Minibinder replacements against a Chitinophagaceae ASCH domain-containing protein

A surface that mixes aromatic and aliphatic side chains, charged groups and glycine-rich loops poses a problem: a binder must cover the oily parts without stranding polar groups away from water. The ASCH domain-containing protein of a Chitinophagaceae bacterium presented such a site to a 63-residue minibinder. All structures and binding effects described here were computed, and none was measured in a laboratory.

Target sequence: MDGINIFMPGQRWQYDTRDGEEQSTLTVLTIDELEDDAIIHIRVDGLIIPGTRSLEHLPFSADALMASVTEFDKHLDQIPAFTEGYTAWKQAFDSGKGGYWKQPVKTVIAFIAARLQTQQSQSGV

Starting binder: SIEELKRKYKIRVFLVLRIEPAPNGGEEYIIDILTILEDKNGEKKEIPTFIRVPKEDVKLYFN

Computed backbone of the complex, before any changes:
């Protein structure tokens, strides 16, 4: 029963969030199956990042996403648009150069937010 | 930890892909914050990540 994956496109989940983002949710967009794993593509909404409130496409391993979610919320009738980010990722992945996150969702979001903050500071005042 | 991720992963390019009308009026920049990671075998992998940033906030990232 290796590689059992409970995620399906359209699912919205609560997850272990950063402090202050307790209302943030993630939504499963699509899934790419691997031999021993699955890559779960998600959208995250309700974020507090300067200039943006959502990340429209992030690729996660099934294990990392499982470690992050806390409670199933609902199945959405319509999946949010994600084609542009997914297509860019898919092109890189199909050429052997694409990656995906194996860290918890909270950790990845904090990394992205911190990197964005560092870029702002390094631009010179 | 974030420090471990910063060591292993680099956001290499903040590339402006395009500018679109924002839902509230004004304009939004579509930016790829491309992340480069090395897997355990030493191979470099890419994770494209697109964000939408209002025009008035874009200088926070490209000063």
């Amino acid at each position: 029963m290796d590689g059992i994956n409970i995620f399906m496109p359209g699912q919205r989940w609560q997850y272990d969030t950063r402090d202050g983002e307790e209302q943030s949710t993630l939504t499963v967009l699509t899934i790419d199956e691997l031999e021993d794993d699955a890559i779960i593509h998600i959208r995250v909404d309700g974020l507090i990042i300067p200039g943006t409130r959502s990340l429209e496409h992030l690729p996660f391993s099934a294990d990392a996403l499982m470690a992050s979610v806390t409670e199933f919320d609902k199945h959405l009738d319509q999946i949010p648009a994600f084609t542009e980010g997914y297509t860019a990722w898919k092109q890189a992945f199909d050429s052997g150069k694409g990656g995906y996150w194996k860290q918890p969702v909270k950790t990845v979001i904090a990394f992205i937010a911190a990197r964005l903050q560092t870029q702002q500071s390094q631009s010179g005042v | 930890s974030i420090e471990e991720l910063k060591r292993k992963y680099k956001i290499r390019v903040f590339l402006v892909l395009r500018i679109e009308p924002a839902p509230n009026g004004g304009e939004e920049y579509i930016i790829d914050i491309l992340t480069i990671l090395e897997d355990k075998n030493g191979e470099k992998k890419e994770i494209p990540t697109f964000i939408r940033v209002p025009k008035e906030d874009v200088k926070l990232y490209f000063n």

Every replacement was made in the binder, and each trial was compared with the working design, the best found up to that point.

Trial 1 made L17N/K44E/F50L in the binder's strands. F50 had rested on target E84, G85 and A88, while L17 grazed target E84 and K44 grazed target K97. The variant was predicted to gain affinity and became the working design. L50 kept target E84 and G85, and the other two contacts stayed marginal. Removing a positive charge near target K97 may have helped, but no replacement was isolated.

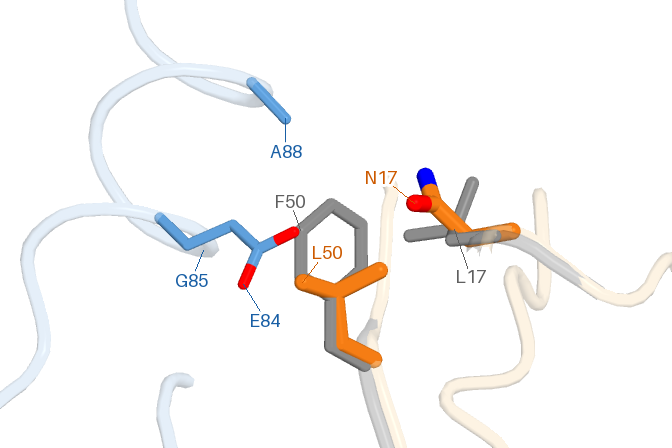
F50L and L17N by target E84, G85 and A88, with old side chains gray, new ones orange and target residues blue. These views use one predicted model apiece and draw its polar contacts as dashes; the text follows the consensus of the predictions, so the two can differ.

Trial 2 made K45E/I47T/Y61R. In the third strand, K45 had hydrogen-bonded to the target G96 backbone and I47 had nestled against target P59, G99, Y100 and W101. Y61, in the second helix, had bonded to the target P50 backbone. Modelled binding was far weaker. No reliable complex emerged, so lost nonpolar cover and hydrogen bonding were only possible causes.

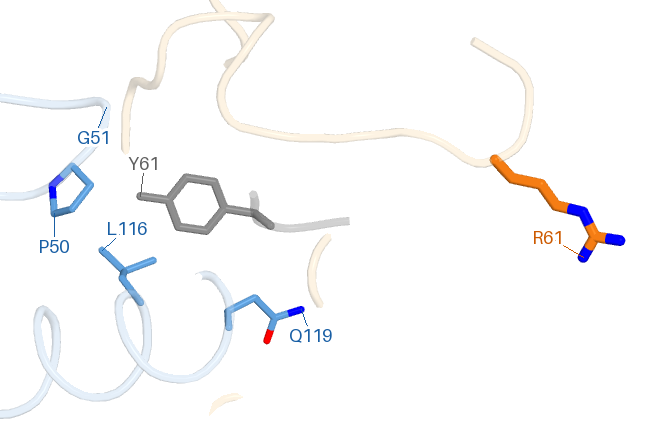
Y61R overlaid on the earlier pose, by target P50, G51, L116 and Q119.

Trial 3 made L37H in the second strand, where leucine had brushed target G99 and Y100. L37H improved predicted binding and was kept. Histidine touched the same pair just as lightly, so its own contacts did not explain the gain. Elsewhere, binder L5 reached target W101 and binder Y61 reached target Q120.

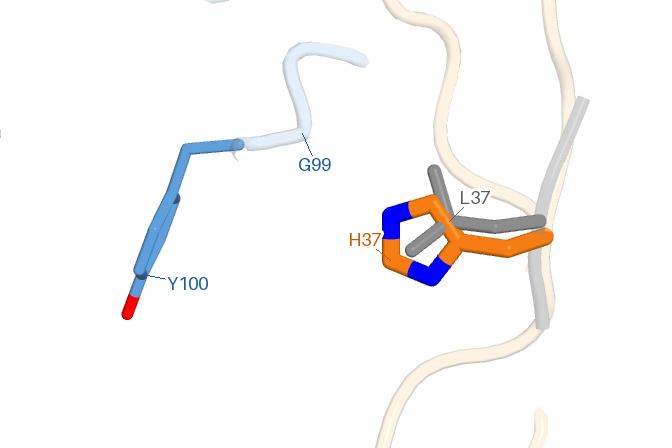
L37H beside target G99 and Y100.

Trial 4 made F14I/I47P/R52Y. F14, in the first strand, had covered target R115, L116 and Q119. I47 had occupied the patch around target Y100, and R52, further along the third strand, had formed a salt bridge with target E56. The computed outcome was a large loss, with no dependable pose. Proline may have distorted the strand, and tyrosine could not supply arginine's charge.

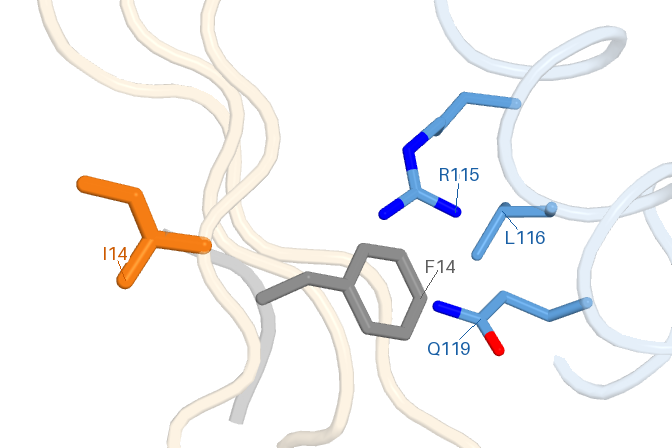
F14I overlaid on the earlier pose, by target R115, L116 and Q119.

Trial 5 made F14K/E20K in the first strand. F14 had lain against target R115, L116 and Q119, and E20 had sat near the like charge of target E84. The predicted binding outlook was positive, and both were carried forward. K14 only skimmed target R115 and K20 had no steady partner, while binder V13 and L15 picked up target R115 and Q119, respectively. Relief of charge repulsion was a plausible contributor.

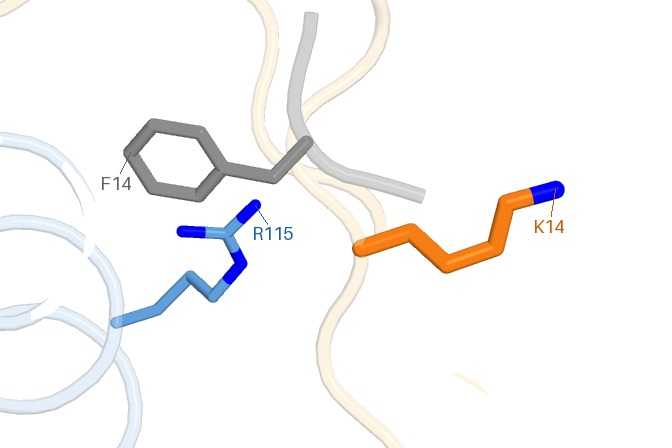
F14K by target R115, with the old binder overlaid on the new pose.

Trial 6 made T49H/R52K/L60R/N63Y. T49 had touched target I112, and R52 had bridged target E56 and E84. Near the binder's C-terminus, L60 had leaned on target P50, and both L60 and N63 had hydrogen-bonded to target S123. The variant was predicted to lose much affinity and could not be placed reliably. Polar or charged groups at these nonpolar contacts may have contributed.

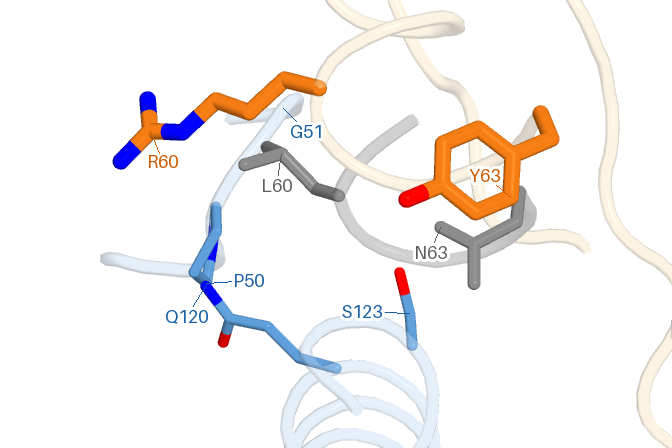
L60R and N63Y overlaid on the earlier pose, by target P50, G51, Q120 and S123.

Trial 7 made I51V/R52K/L60V. I51, in the third strand, had touched target L116, R52 had paired with target E56 and E84, and L60 had met target P50 and S123. Computed binding was weaker than the working design's. V51 shifted to target T52, K52 bridged only target E56, and V60 lost steady contact. The smaller side chains apparently lacked the reach of the originals.

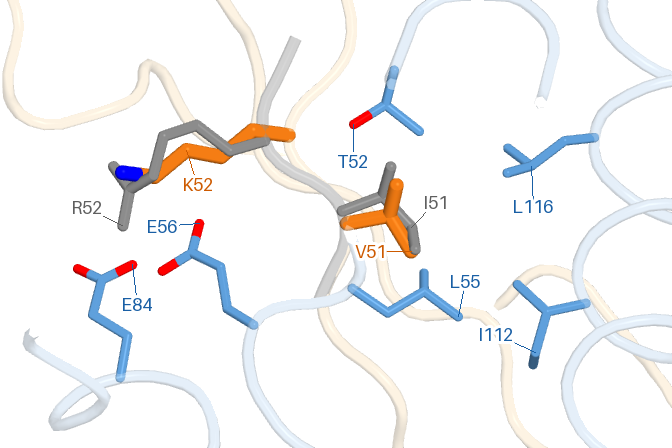
R52K and I51V among target T52, L55, E56, E84, I112 and L116.

Trial 8 made K6I/K45A/I51T. K6, in the first helix, had lain on target F111, K45 had bonded to target G96, and I51 had touched target L116. The set greatly weakened predicted binding. I6 still met target F111, but A45 lost the hydrogen bond and T51 bonded to target T52 and S54. Those new bonds probably repaid little, since polar groups already have partners in water.

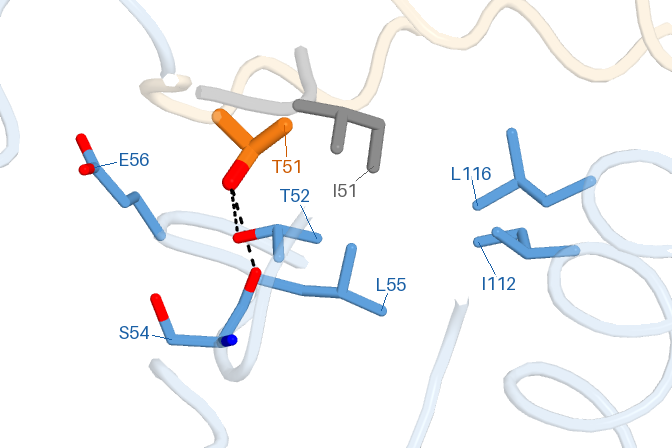
I51T among target T52, S54, I112 and L116.

Trial 9 made T35V/H37L in the second strand. T35 had touched target W101, while H37 by then had no steady contact. The modelled outcome against the working design was a large loss. No trustworthy pose was found, leaving no contacts to explain it.

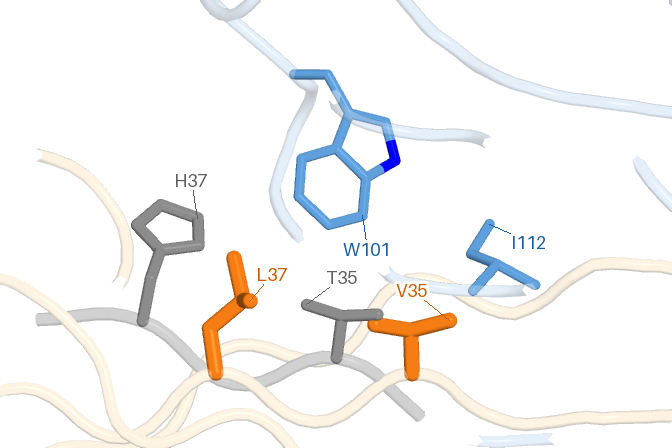
T35V and H37L with target W101 and I112.

Trial 10 made K6F/L15F/L50F. K6 had contacted target F111, L15 target Q119, and L50 target E84, G85 and A88. The predicted outlook was negative. F6 added target A114, F15 lost steady contact, and F50 lay against target E56, E84 and G85. Rigid rings may have fitted the strand positions less well than leucine, consistent with trial 1 at position 50.

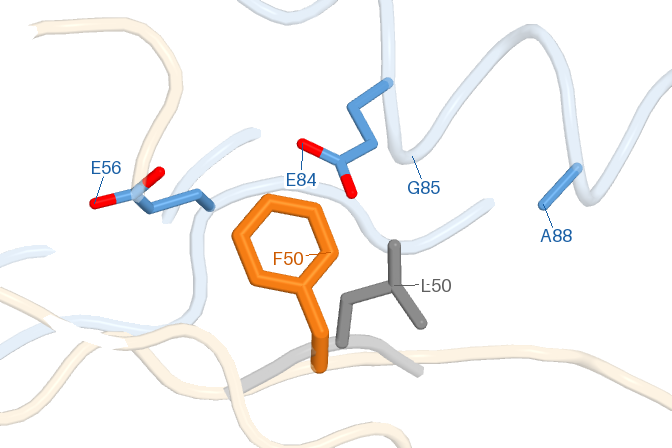
L50F against target E56, E84, G85 and A88.

Trial 11 made I47V/I51V/R52K/P54H, in and just beyond the third strand. I47 had occupied the target Y100 patch, I51 had met target L116, R52 had bridged target E56 and E84, and P54 had grazed target G51. The variant was predicted to lose substantial affinity. Both valines kept those partners and H54 stayed peripheral, but K52 again missed target E84. That lost bridge and thinner packing were possible causes.

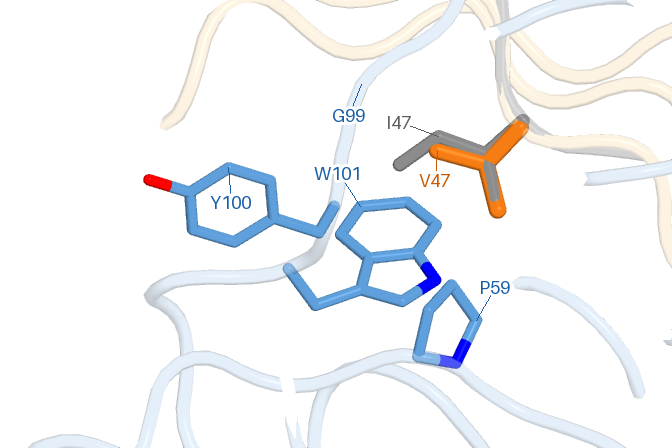
I47V against target P59, G99, Y100 and W101.

Trial 12 made K6Y/N41D. K6 had rested on target F111, and loop residue N41 had no steady partner. Predicted binding was far weaker. Y6 kept target F111 and D41 stayed unengaged, but binder I2, R52 and V53 lost contacts with target A110, T52 and G51, respectively. This suggested that the binder had shifted on the site.

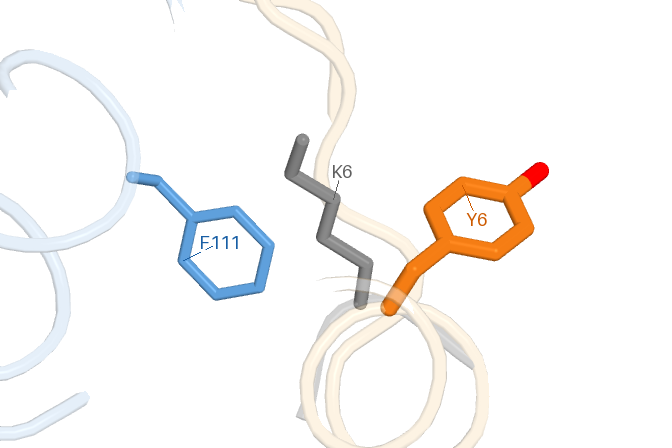
K6Y beside target F111.

Trial 13 made L15I/N41D/E43D/F62I. L15 had touched target Q119 and F62 had brushed target Q119 and S123, while N41 and E43 had no lasting contacts. The set sharply weakened modelled binding. I15 added target R115, I62 stayed marginal and neither aspartate engaged. Binder T49, R52 and V53 each lost a contact, so the third strand may have loosened.

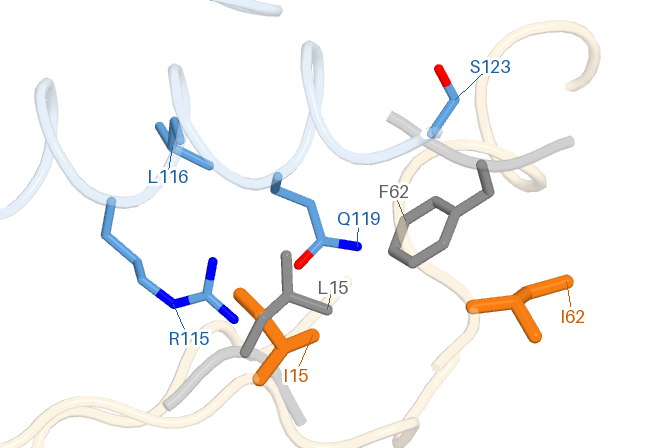
L15I and F62I by target R115, L116, Q119 and S123.

Trial 14 made K45E/T49L/I51W/Y61L. K45 had bonded to target G96, T49 and I51 had met target I112 and L116, and Y61 had spanned target P50, L116, Q119 and Q120. The computed outcome was a heavy loss. E45 bridged to target K102, L49 kept its partner and W51 bonded to the target P50 backbone, but L61 let go of target P50 and L116. The new interactions apparently could not replace those surrendered.

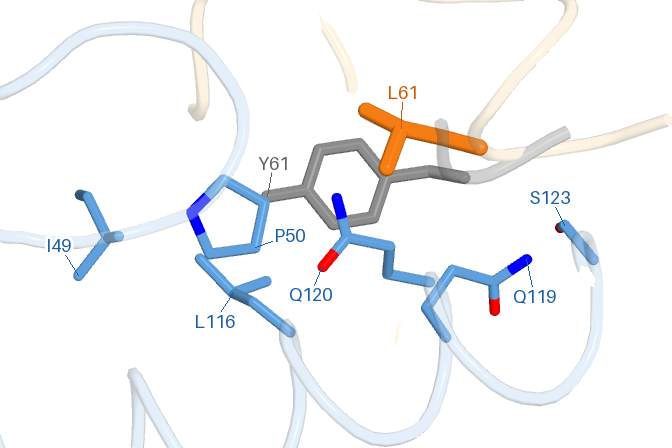
Y61L among target P50, L116, Q119, Q120 and S123.

Trial 15 made K6Y alone, where lysine had lain on target F111. The predicted outlook was strongly negative. Y6 kept that contact and added a hydrogen bond to its backbone, yet binder R52, V53 and D57 lost contacts with target G51 and T52. Tyrosine thus sufficed for a loss like that of trial 12, perhaps by tilting the binder away from this loop.

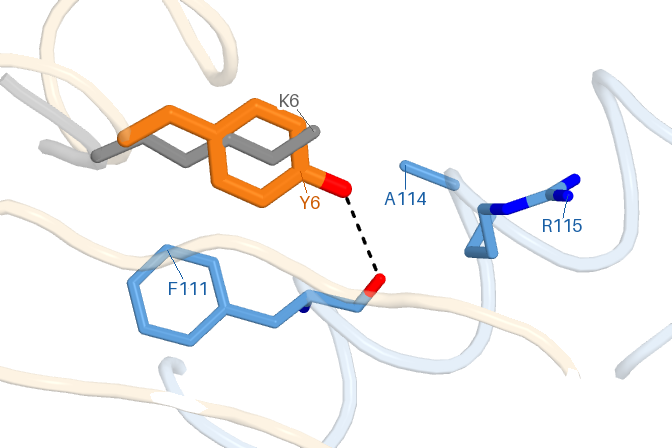
K6Y by target F111, A114 and R115.

Trial 16 made K6Y/V16S/T35V/H37L. K6 had touched target F111 and T35 target W101, while V16 and H37 had no steady partners. The variant was predicted to gain affinity and became the working design. Y6 met target F111, L37 met target W101 and V35 met both, plausibly forming one hydrophobic cluster. K6Y and T35V/H37L had each fared badly apart, so their effects depended on context. S16 made no steady target contact, and whether it enabled the others was unresolved.

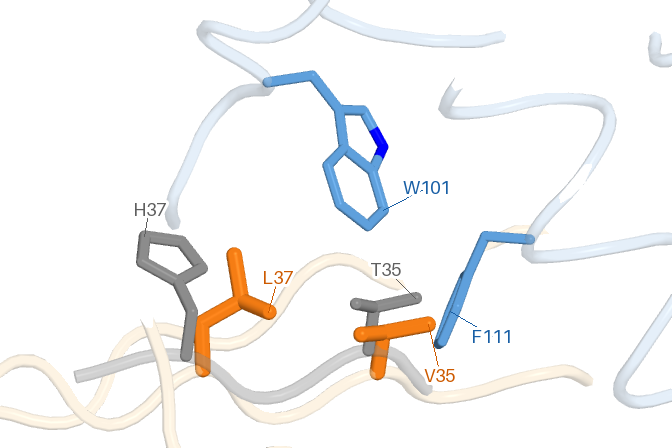
T35V and H37L against target W101 and F111.

Trial 17 made L60M in the second helix, where leucine had touched target Q120 and bonded through its backbone to target S123. Modelled binding was on par with the working design, and leucine stayed. M60 lay against target P50 and Q120, suggesting that either long nonpolar side chain suited this position.

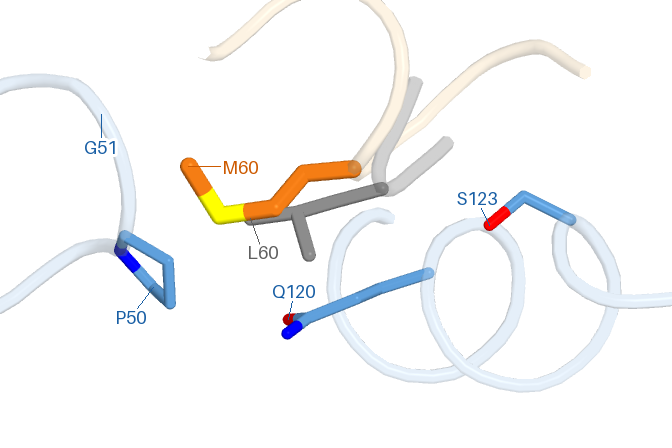
L60M by target P50, G51, Q120 and S123.

Trial 18 made L5K/K20A/I31N/E44Q. L5, in the first helix, had covered target W101, Q103 and F111, and K20 had bridged to target E84. I31 had no steady target contact, and E44 had grazed target K97. The set greatly weakened predicted binding and left no reliable pose. Charge in the hydrophobic cluster, the missing salt bridge or a destabilized binder fold could each have contributed.

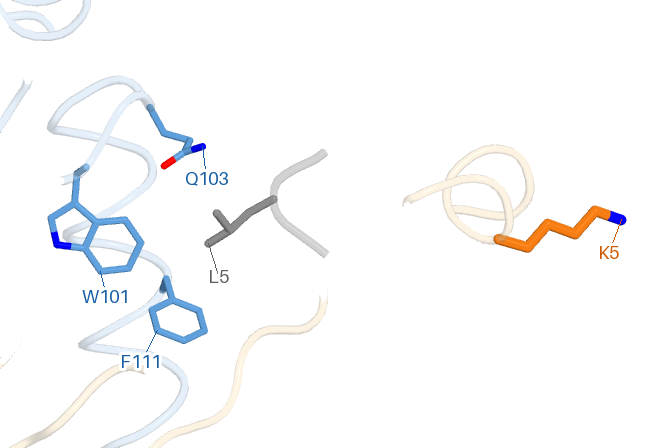
L5K overlaid on the earlier pose, by target W101, Q103 and F111.

Trial 19 made I47M/N63S. I47 had fitted against target P59, G99, Y100 and W101, and terminal N63 had touched target S123. The computed outcome was a large loss. S63 bonded to the target S123 backbone, but M47 no longer met target P59, and binder R52 lost its bridge to target E84. Isoleucine's shape may have mattered, although position 47 was never changed alone.

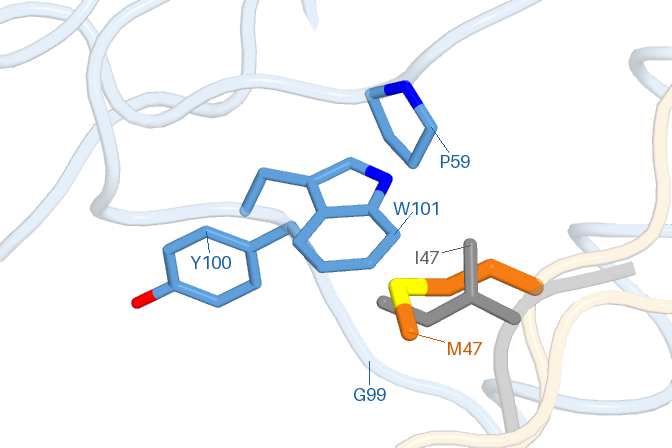
I47M by target P59, G99, Y100 and W101.

The best design overall came from trial 16 and carried K6Y/F14K/V16S/L17N/E20K/T35V/K44E/F50L, with position 37 back at leucine. It was predicted to bind far better than the start, with a confidently modelled interface.

Final binder: SIEELYRKYKIRVKLSNRIKPAPNGGEEYIIDILVILEDKNGEEKEIPTLIRVPKEDVKLYFN

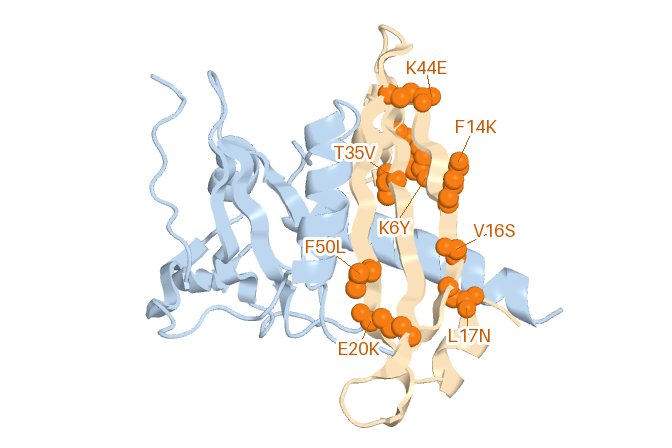
The final complex, with the target pale blue, the binder pale orange and side chains that differ from the start as orange spheres.

The predictions favored a binder whose third strand lay along the target's loops, with the E46 backbone bonded to target K97 and G99 and K45 bonded to target G96. They favored isoleucine at binder position 47, against target P59, Y100 and W101, and at 51, against target L116. Nonpolar binder L5, V35 and L37 covered target W101 and F111, joined by Y6, which was favored only in combination. Binder Y61 linked the target P50 backbone to the helix bearing target L116, while position 60 accepted leucine or methionine.

Near target E56 and E84, the predictions favored positive charge, supplied by binder R18, K20 and R52, the last reaching both acids. Changes to avoid were lysine at 52, charge at 5, and replacement of binder K45, I47, I51 or Y61. Every variant bearing one of these lost predicted affinity, though each carried other replacements that may have shared the blame.